# Designing a minibinder against a Moraxella phage tail terminator protein

The target is a phage tail terminator protein from Moraxella, or possibly one domain of it. The site spans two helices and the loops that follow them. Structures and binding outcomes here are all predictions from modeling, not measurements.

Target sequence: MINFFSASNELKTLLQGTGLFKRVAILQSLNDVSVQKQITPAAYIVYRGHSVLDTAGQGSRVKYTQNYTVVFTIANAQSQNTADNLIDDAGDFIIKALQAILGFTPNNKAAFVPTGNDIAGFDNSFSYIPFTFKTIFTL

Starting binder, 69 residues: SYYLRPAVIIRRDEKGDILGSMRPEQFEAEGLPIPPVPAELTRLDDDTYSARIRVKGRPFTFVYTLVEN

The predicted pose of the binder on its target:
């Protein structure tokens, strides 16, 4: 049986399994990310919505897209050296995290495909780097 | 009663870096046997555990969830 939100729990399990994050959590909205007590590095999973992609069988079958945003939160670097080294380390971390997610195939749903434009957010202490993925399933 | 079921399998290189992930069904479709749950596990959450396991010489992290019978 297909659960409409099952990709959220599967993605949480995957990200926990990477060992990259001190915290992985599912949140109801992007606005909730910045109000968390930040334990970094963290990954937050936010369901963004769905749309009808296609119908078949005279409308008896519907294909849905679903969008999920994963927000990586990392501590802003404070270094007496150049920012170049700190940017390289954060960049390598993000690539490793993305390698776990790209192509991941939730049960009974299509593989995750990156979609949309994502805009990073910053405050004095933390960077919030979002990545949005879509999956597809037929009901 | 409870038992552990593989939920996701993370493929790694010899340095330990992540190369990708797959469901158990995809792992089996590649001709790789799912090993028994090892005695030594890392707890990730209340119902989630992991283990590093080599299968046919290749390194993986198996991630398990606790399931009620």
């Amino acid at each position: 049986m297909i659960n409409f939100f099952s990709a959220s729990n599967e993605l949480k399990t995957l990200l926990q399994g990477t060992g990259l994050f001190k915290r992985v959590a599912i949140l109801q909205s992007l606005n909730d990310v910045s109000v968390q007590k930040q334990i970094t590095p963290a990954a937050y999973i936010v369901y963004r919505g769905h749309s009808v992609l296609d119908t078949a069988g005279q409308g008896s079958r519907v294909k849905y897209t679903q969008n999920y945003t994963v927000v990586f939160t990392i501590a802003n670097a404070q270094s007496q050296n150049t920012a170049d080294n700190l940017i390289d380390d954060a960049g390598d971390f993000i690539i490793k995290a993305l390698q776990a997610i790209l192509g991941f195939t939730p049960n009974n749903k299509a593989a995750f495909v990156p979609t949309g434009n994502d805009i990073a957010g910053f405050d004095n202490s933390f960077s919030y780097i979002p990545f949005t993925f879509k999956t597809i399933f037929t009901l | 009663s409870y038992y552990l079921r593989p939920a996701v399998i993370i493929r790694r290189d010899e340095k330990g870096d992540i190369l990708g992930s797959m469901r158990p069904e995809q792992f089996e479709a590649e001709g790789l046997p799912i090993p028994p749950v090892p005695a030594e596990l890392t707890r990730l959450d209340d119902d989630t555990y992991s283990a590093r396991i080599r299968v046919k010489g290749r390194p993986f992290t198996f991630v398990y969830t606790l399931v009620e019978n």

The binder's strands lie across target Thr13, Leu14 and Thr18, while its loop residues reach target Lys96 and Thr105. Each variant is built on, and compared with, the best design so far, which I call the working design. All substitutions are in the binder, and target residues are labeled as such.

## The loop near target Lys96 and the edge of strand 3

Ile18Pro likely favors complex formation. In this binder loop, isoleucine rests against target Thr18, Leu20, Gln99 and Ala100, whereas proline meets target Lys96 and Ala100. Its neighbors engage too: Arg12 gains a hydrogen bond to the backbone of target Gly17, Asp17 leans on target Lys96, and Gly20 pairs backbones with target Gln99. Proline restricts the backbone, so it may hold the loop in a useful shape. Pro18 joins the working design.

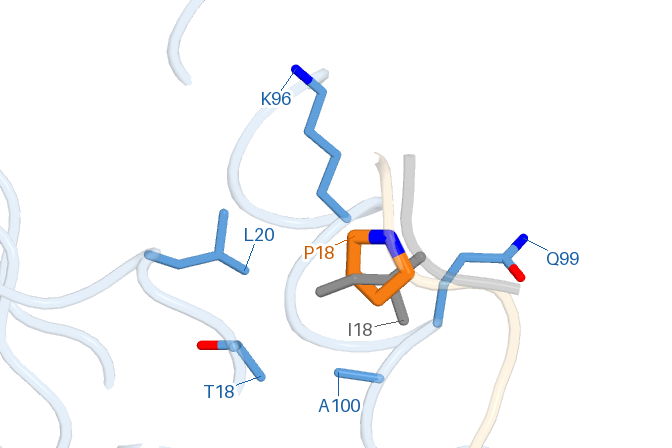
Ile18Pro near target Thr18, Leu20, Lys96, Gln99 and Ala100, with the old side chain gray, the new one orange and target residues blue. The close-ups each come from a single predicted structure, whose polar contacts are dashed; the text goes by what most predictions agree on, which may be fewer bonds.

If we introduce Asp45Gln on strand 3, we expect looser binding. Glutamine still hydrogen-bonds to target Gln16 but, being neutral, loses the salt bridge to target Lys12. Binder Asp46 picks up that lysine, apparently without making up the difference.

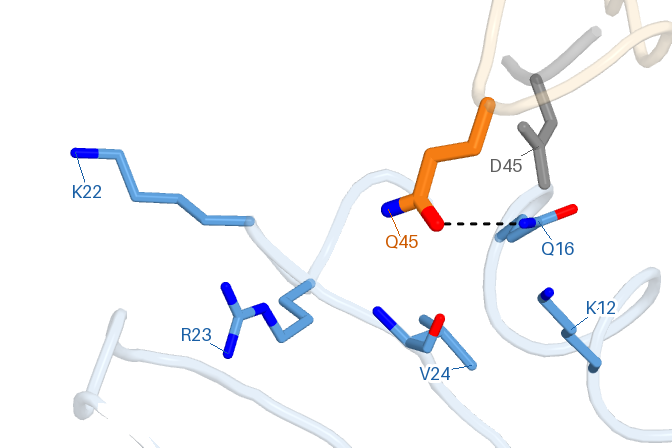
Asp45Gln with target Lys12 and Gln16.

Consider Pro18His, which is predicted to worsen binding greatly. Proline sits against target Lys96 and Ala100, but the histidine variant cannot be placed reliably, so there are no new contacts to interpret. A bulky, polar ring may suit this loop poorly.

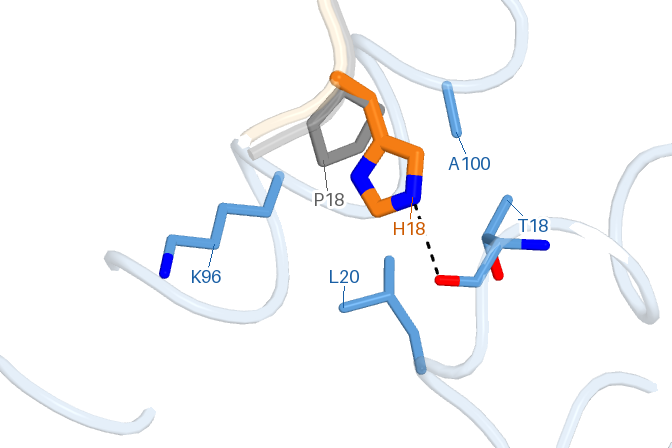
Pro18His near target Thr18, Leu20, Lys96 and Ala100.

With Asp17Tyr and Leu44Ser, the binder is predicted to associate less readily than the working design. Tyrosine keeps the loop touching target Lys96 but gives up the salt bridge. On strand 3, serine trades leucine's contact with target Gln16 for a hydrogen bond to that residue's backbone. Either change could be responsible.

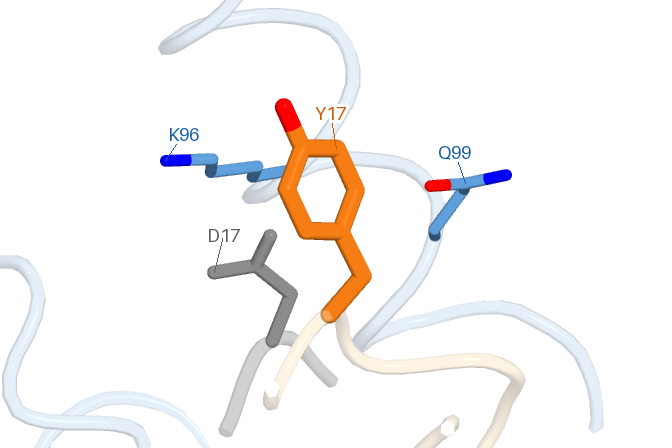
Asp17Tyr with target Lys96 and Gln99.

## The strands over target Thr13 to Thr18

Ser21Ala with Thr65Lys likely favors complex formation. On strand 2, Ser21 touches target Leu14 and hydrogen-bonds to the backbone of target Ala100, Leu102 and Phe104. Alanine gives up those bonds and nestles against target Leu14 and Phe104, and binder Val8 and Arg23 now reach that phenylalanine too. Arg23 also gains a hydrogen bond to the backbone of target Thr105, although some contacts of Ile10, Pro18 and Gly20 disappear.

Position 65, on strand 5, only grazes target Thr13 before and after. Better nonpolar contact around Ala21 is a plausible explanation, but the substitutions are not tested apart. Both are carried forward.

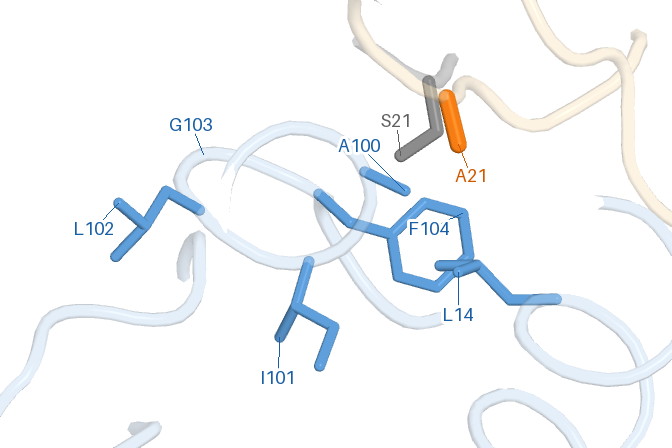
Ser21Ala with target Leu14 and the stretch from Ala100 to Phe104.

If we introduce Thr61Ser, we expect binding to hold about steady. This strand 5 threonine only brushes target Gly17, and serine makes no lasting contact, so the missing methyl group seems to matter little. The working design keeps Thr61.

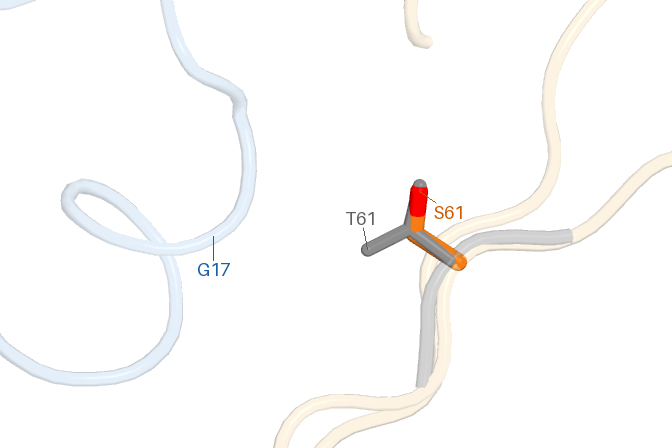
Thr61Ser near target Gly17.

Consider Val8Ser, which is predicted to worsen binding. From strand 1, valine covers target Thr13, Leu14 and Phe104, while serine hardly reaches Leu14. The salt bridge from Asp45 to target Lys12 also goes. A small hydroxyl side chain probably cannot replace valine's branched hydrocarbon on this largely nonpolar patch.

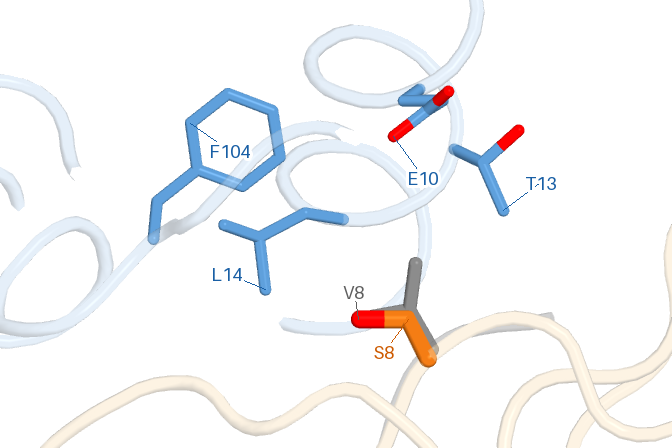
Val8Ser with target Thr13, Leu14 and Phe104.

The Arg12His variant is predicted to associate less readily. Arginine extends from strand 1 to hydrogen-bond with the backbone of target Gly17 and Thr18, at the end of a helix, where exposed carbonyls typically welcome a positively charged donor. Histidine makes no stable contact, presumably because it lacks the reach.

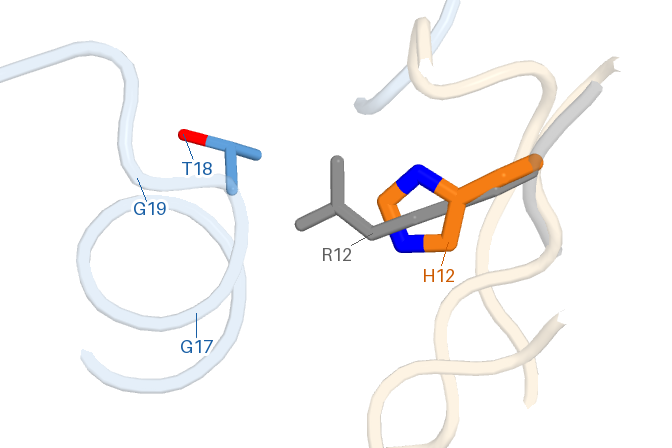
Arg12His with target Gly17, Thr18 and Gly19.

## The target loop from Phe104 to Asn107 and its surroundings

Arg23Lys with Val63Ile likely disfavors complex formation, and strongly. Arg23, in a binder loop, lies along target Phe104, Pro106 and Asn107 and hydrogen-bonds to the backbone of target Thr105. Lysine keeps touching Phe104 but instead forms a salt bridge with target Glu10 and a hydrogen bond to Asn107. On strand 5, isoleucine adds target Gly17 to valine's contact with target Thr13, while Val8 loses target Thr13 and Leu14. The sheet may sit differently, and either substitution could cause that.

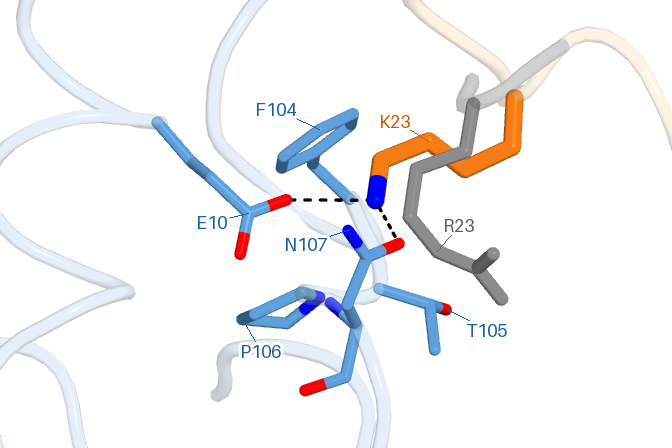
Arg23Lys with target Glu10 and Phe104 to Asn107.

If we introduce Arg23Val, we expect much looser binding. Valine only skims target Thr105, Pro106 and Asn107, the backbone hydrogen bond is gone, and Val8 loses target Phe104. Here position 23 changes alone, and a short, branched side chain seems unable to supply arginine's reach or polar tip.

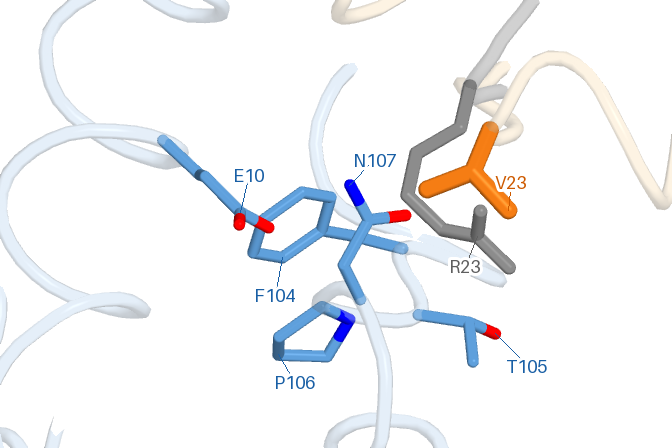
Arg23Val with target Glu10 and Phe104 to Asn107.

Consider Ala21Phe with Gln26Glu, a pair predicted to worsen binding. Phenylalanine keeps alanine's contacts with target Leu14 and Phe104 and adds target Ile101 and Gly103. However, Val8 loses target Thr13 and Phe104, and Ile10 loses target Thr18, suggesting that the ring pushes strand 1 away. In the binder's helix, glutamate drops the hydrogen bond that Gln26 makes to target Thr105.

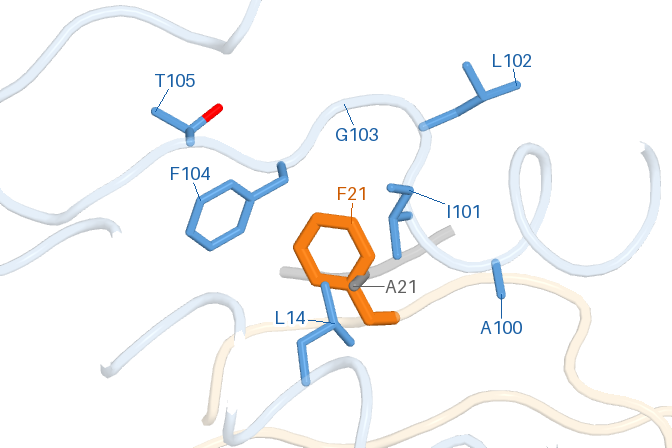
Ala21Phe with target Leu14, Ile101, Gly103 and Phe104.

With Ile10Ala and Arg23Leu, the binder is predicted to associate far less readily. Alanine gives up isoleucine's hold from strand 1 on target Gly17 and Thr18. Leucine covers target Phe104, Pro106 and Asn107 much as arginine does, and touches target Glu10, but its side chain cannot hydrogen-bond to target Thr105. Val8 and Ala21 also lose target Phe104. Both substitutions may contribute.

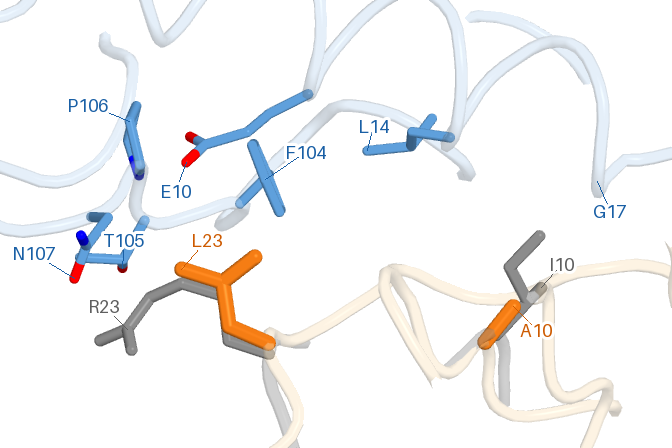
Arg23Leu and Ile10Ala with target Glu10, Leu14, Gly17 and Phe104 to Asn107.

Asp17Glu with Arg23Gly likely disfavors complex formation. Glutamate preserves both the contact and the salt bridge with target Lys96, whereas glycine leaves only a faint touch on target Phe104. That points toward the missing arginine, though the pair cannot prove it. The contacts do not explain why this costs less than valine at position 23.

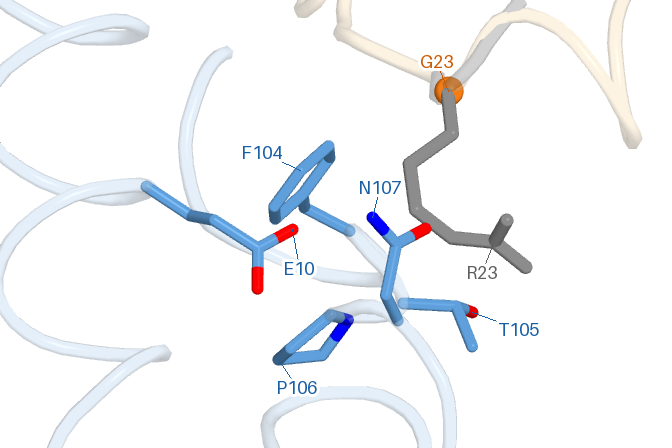
Arg23Gly with target Glu10 and Phe104 to Asn107.

## Polar contacts around the rim

If we introduce Arg12Thr and Asp17Trp, we expect looser binding. Threonine loses the hydrogen bonds to the backbone of target Gly17 and Thr18. Tryptophan lies against target Leu20 and Lys96 but cannot form a salt bridge. The added nonpolar contact apparently does not repay the combined losses.

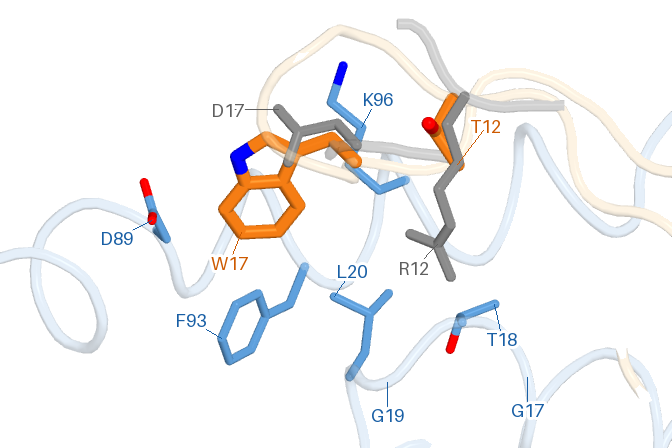
Asp17Trp and Arg12Thr with target Gly17, Thr18, Leu20 and Lys96.

Consider Arg23Pro, which is predicted to worsen binding. Proline keeps contact with target Phe104 but loses target Pro106, Asn107 and the hydrogen bond to Thr105. Any stiffening of this loop seems insufficient to replace what arginine reaches.

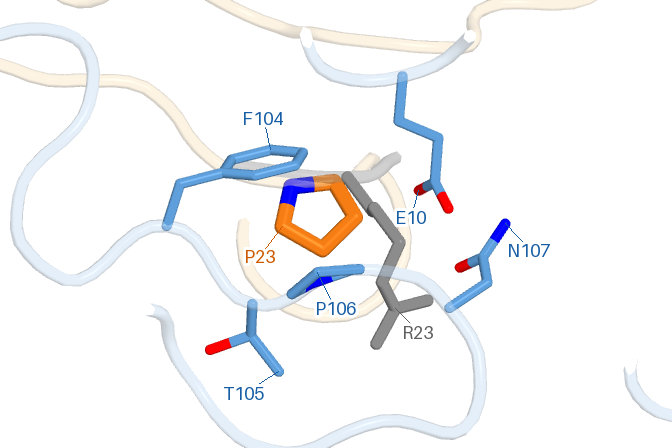
Arg23Pro with target Phe104 to Asn107.

The variant carrying Ala21Leu and Arg23Gln is predicted to associate far less readily. Both original residues touch target Phe104, and with both replaced, no dependable bound arrangement emerges. Leucine might crowd the space alanine occupies beside target Leu14, but no contacts are available to check this.

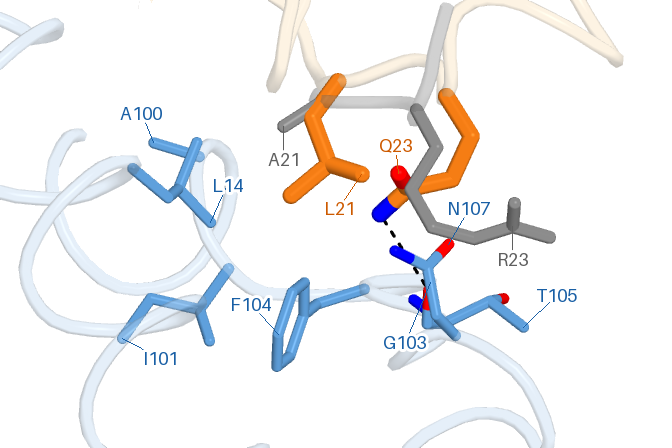
Ala21Leu and Arg23Gln near target Leu14, Phe104, Thr105 and Asn107.

Arg12Met with Arg23Gln likely disfavors complex formation. Methionine is long but has no side-chain donor, and it merely grazes target Thr18. Glutamine keeps the hydrogen bond to the backbone of target Thr105, touches target Phe104, and hydrogen-bonds to target Glu10 and Asn107, though it misses Pro106. The cost could come from either site. Since Gln23 can form an interface here, leucine becomes the stronger suspect in the previous variant.

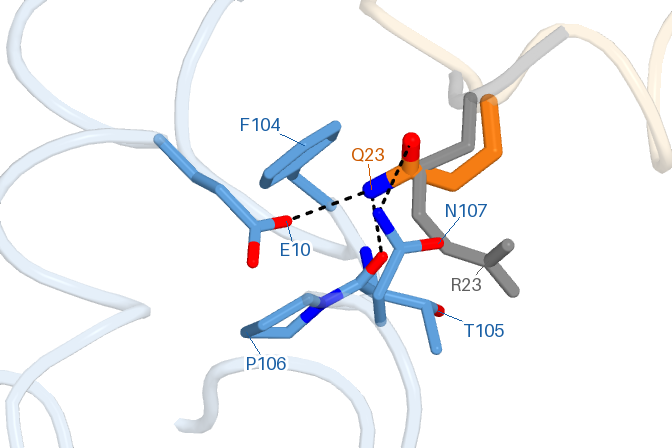
Arg23Gln with target Glu10 and Phe104 to Asn107.

If we introduce Gln26Glu alone, we expect roughly unchanged binding. The hydrogen bond to target Thr105 fades to a marginal contact, so it appears dispensable. This suggests that phenylalanine causes most of the loss when Gln26Glu is paired with Ala21Phe. Gln26 stays in the working design.

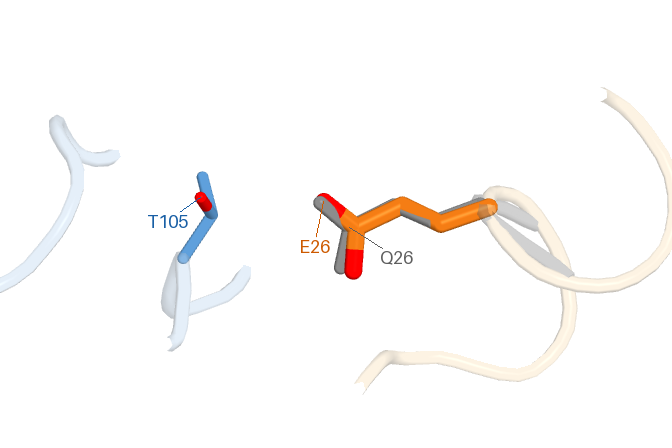
Gln26Glu beside target Thr105.

Consider Pro18Ile, a return to the starting residue, which is predicted to worsen binding. Isoleucine touches target Thr18, Leu20 and Ala100, where proline now touches only target Lys96. Yet both position 18 and Asp17 stop resting against that lysine. As before, the shape of the loop seems to matter more than how much surface this side chain covers.

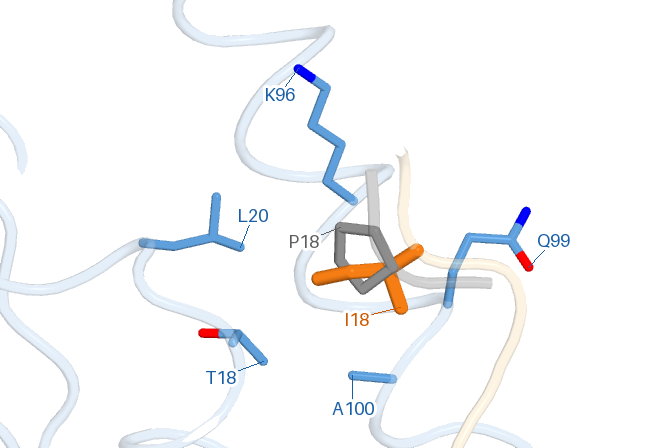
Pro18Ile with target Thr18, Leu20, Lys96 and Ala100.

## What this target wants from a binder

The best design overall carries Ile18Pro, Ser21Ala and Thr65Lys. It is predicted to bind far better than the starting binder, and its interface is modeled with confidence.

Final sequence: SYYLRPAVIIRRDEKGDPLGAMRPEQFEAEGLPIPPVPAELTRLDDDTYSARIRVKGRPFTFVYKLVEN

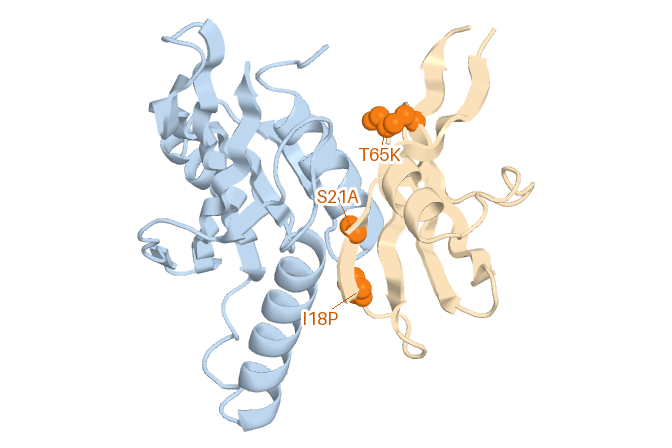
The whole final complex, with the target pale blue, the binder pale orange and the side chains that differ from the start as orange spheres.

At the center, the predictions favor compact nonpolar side chains over target Thr13, Leu14 and Phe104: valine at binder position 8 and alanine at 21. Ile10 extends this surface toward target Gly17 and Thr18, although it is never changed alone. Avoid serine at 8, and be wary of bulk at 21.

On either side, they favor arginines that reach the target's backbone, Arg12 at target Gly17 and Thr18, and Arg23 along target Phe104 to Asn107. Every variant replacing either is predicted to bind more weakly, including the one with lysine at 23, although many carry a second substitution.

Around the rim, they favor proline at 18 over isoleucine or histidine, and aspartate at 45 facing target Lys12. An acid at 17 facing target Lys96 also looks useful, on evidence from paired substitutions only. Positions 26 and 61 tolerate the conservative changes tried, and Lys65 has no demonstrated role of its own. Avoid trading these well-placed residues for larger ones simply to add contact, since a side chain that touches more of this target often comes with weaker predicted binding.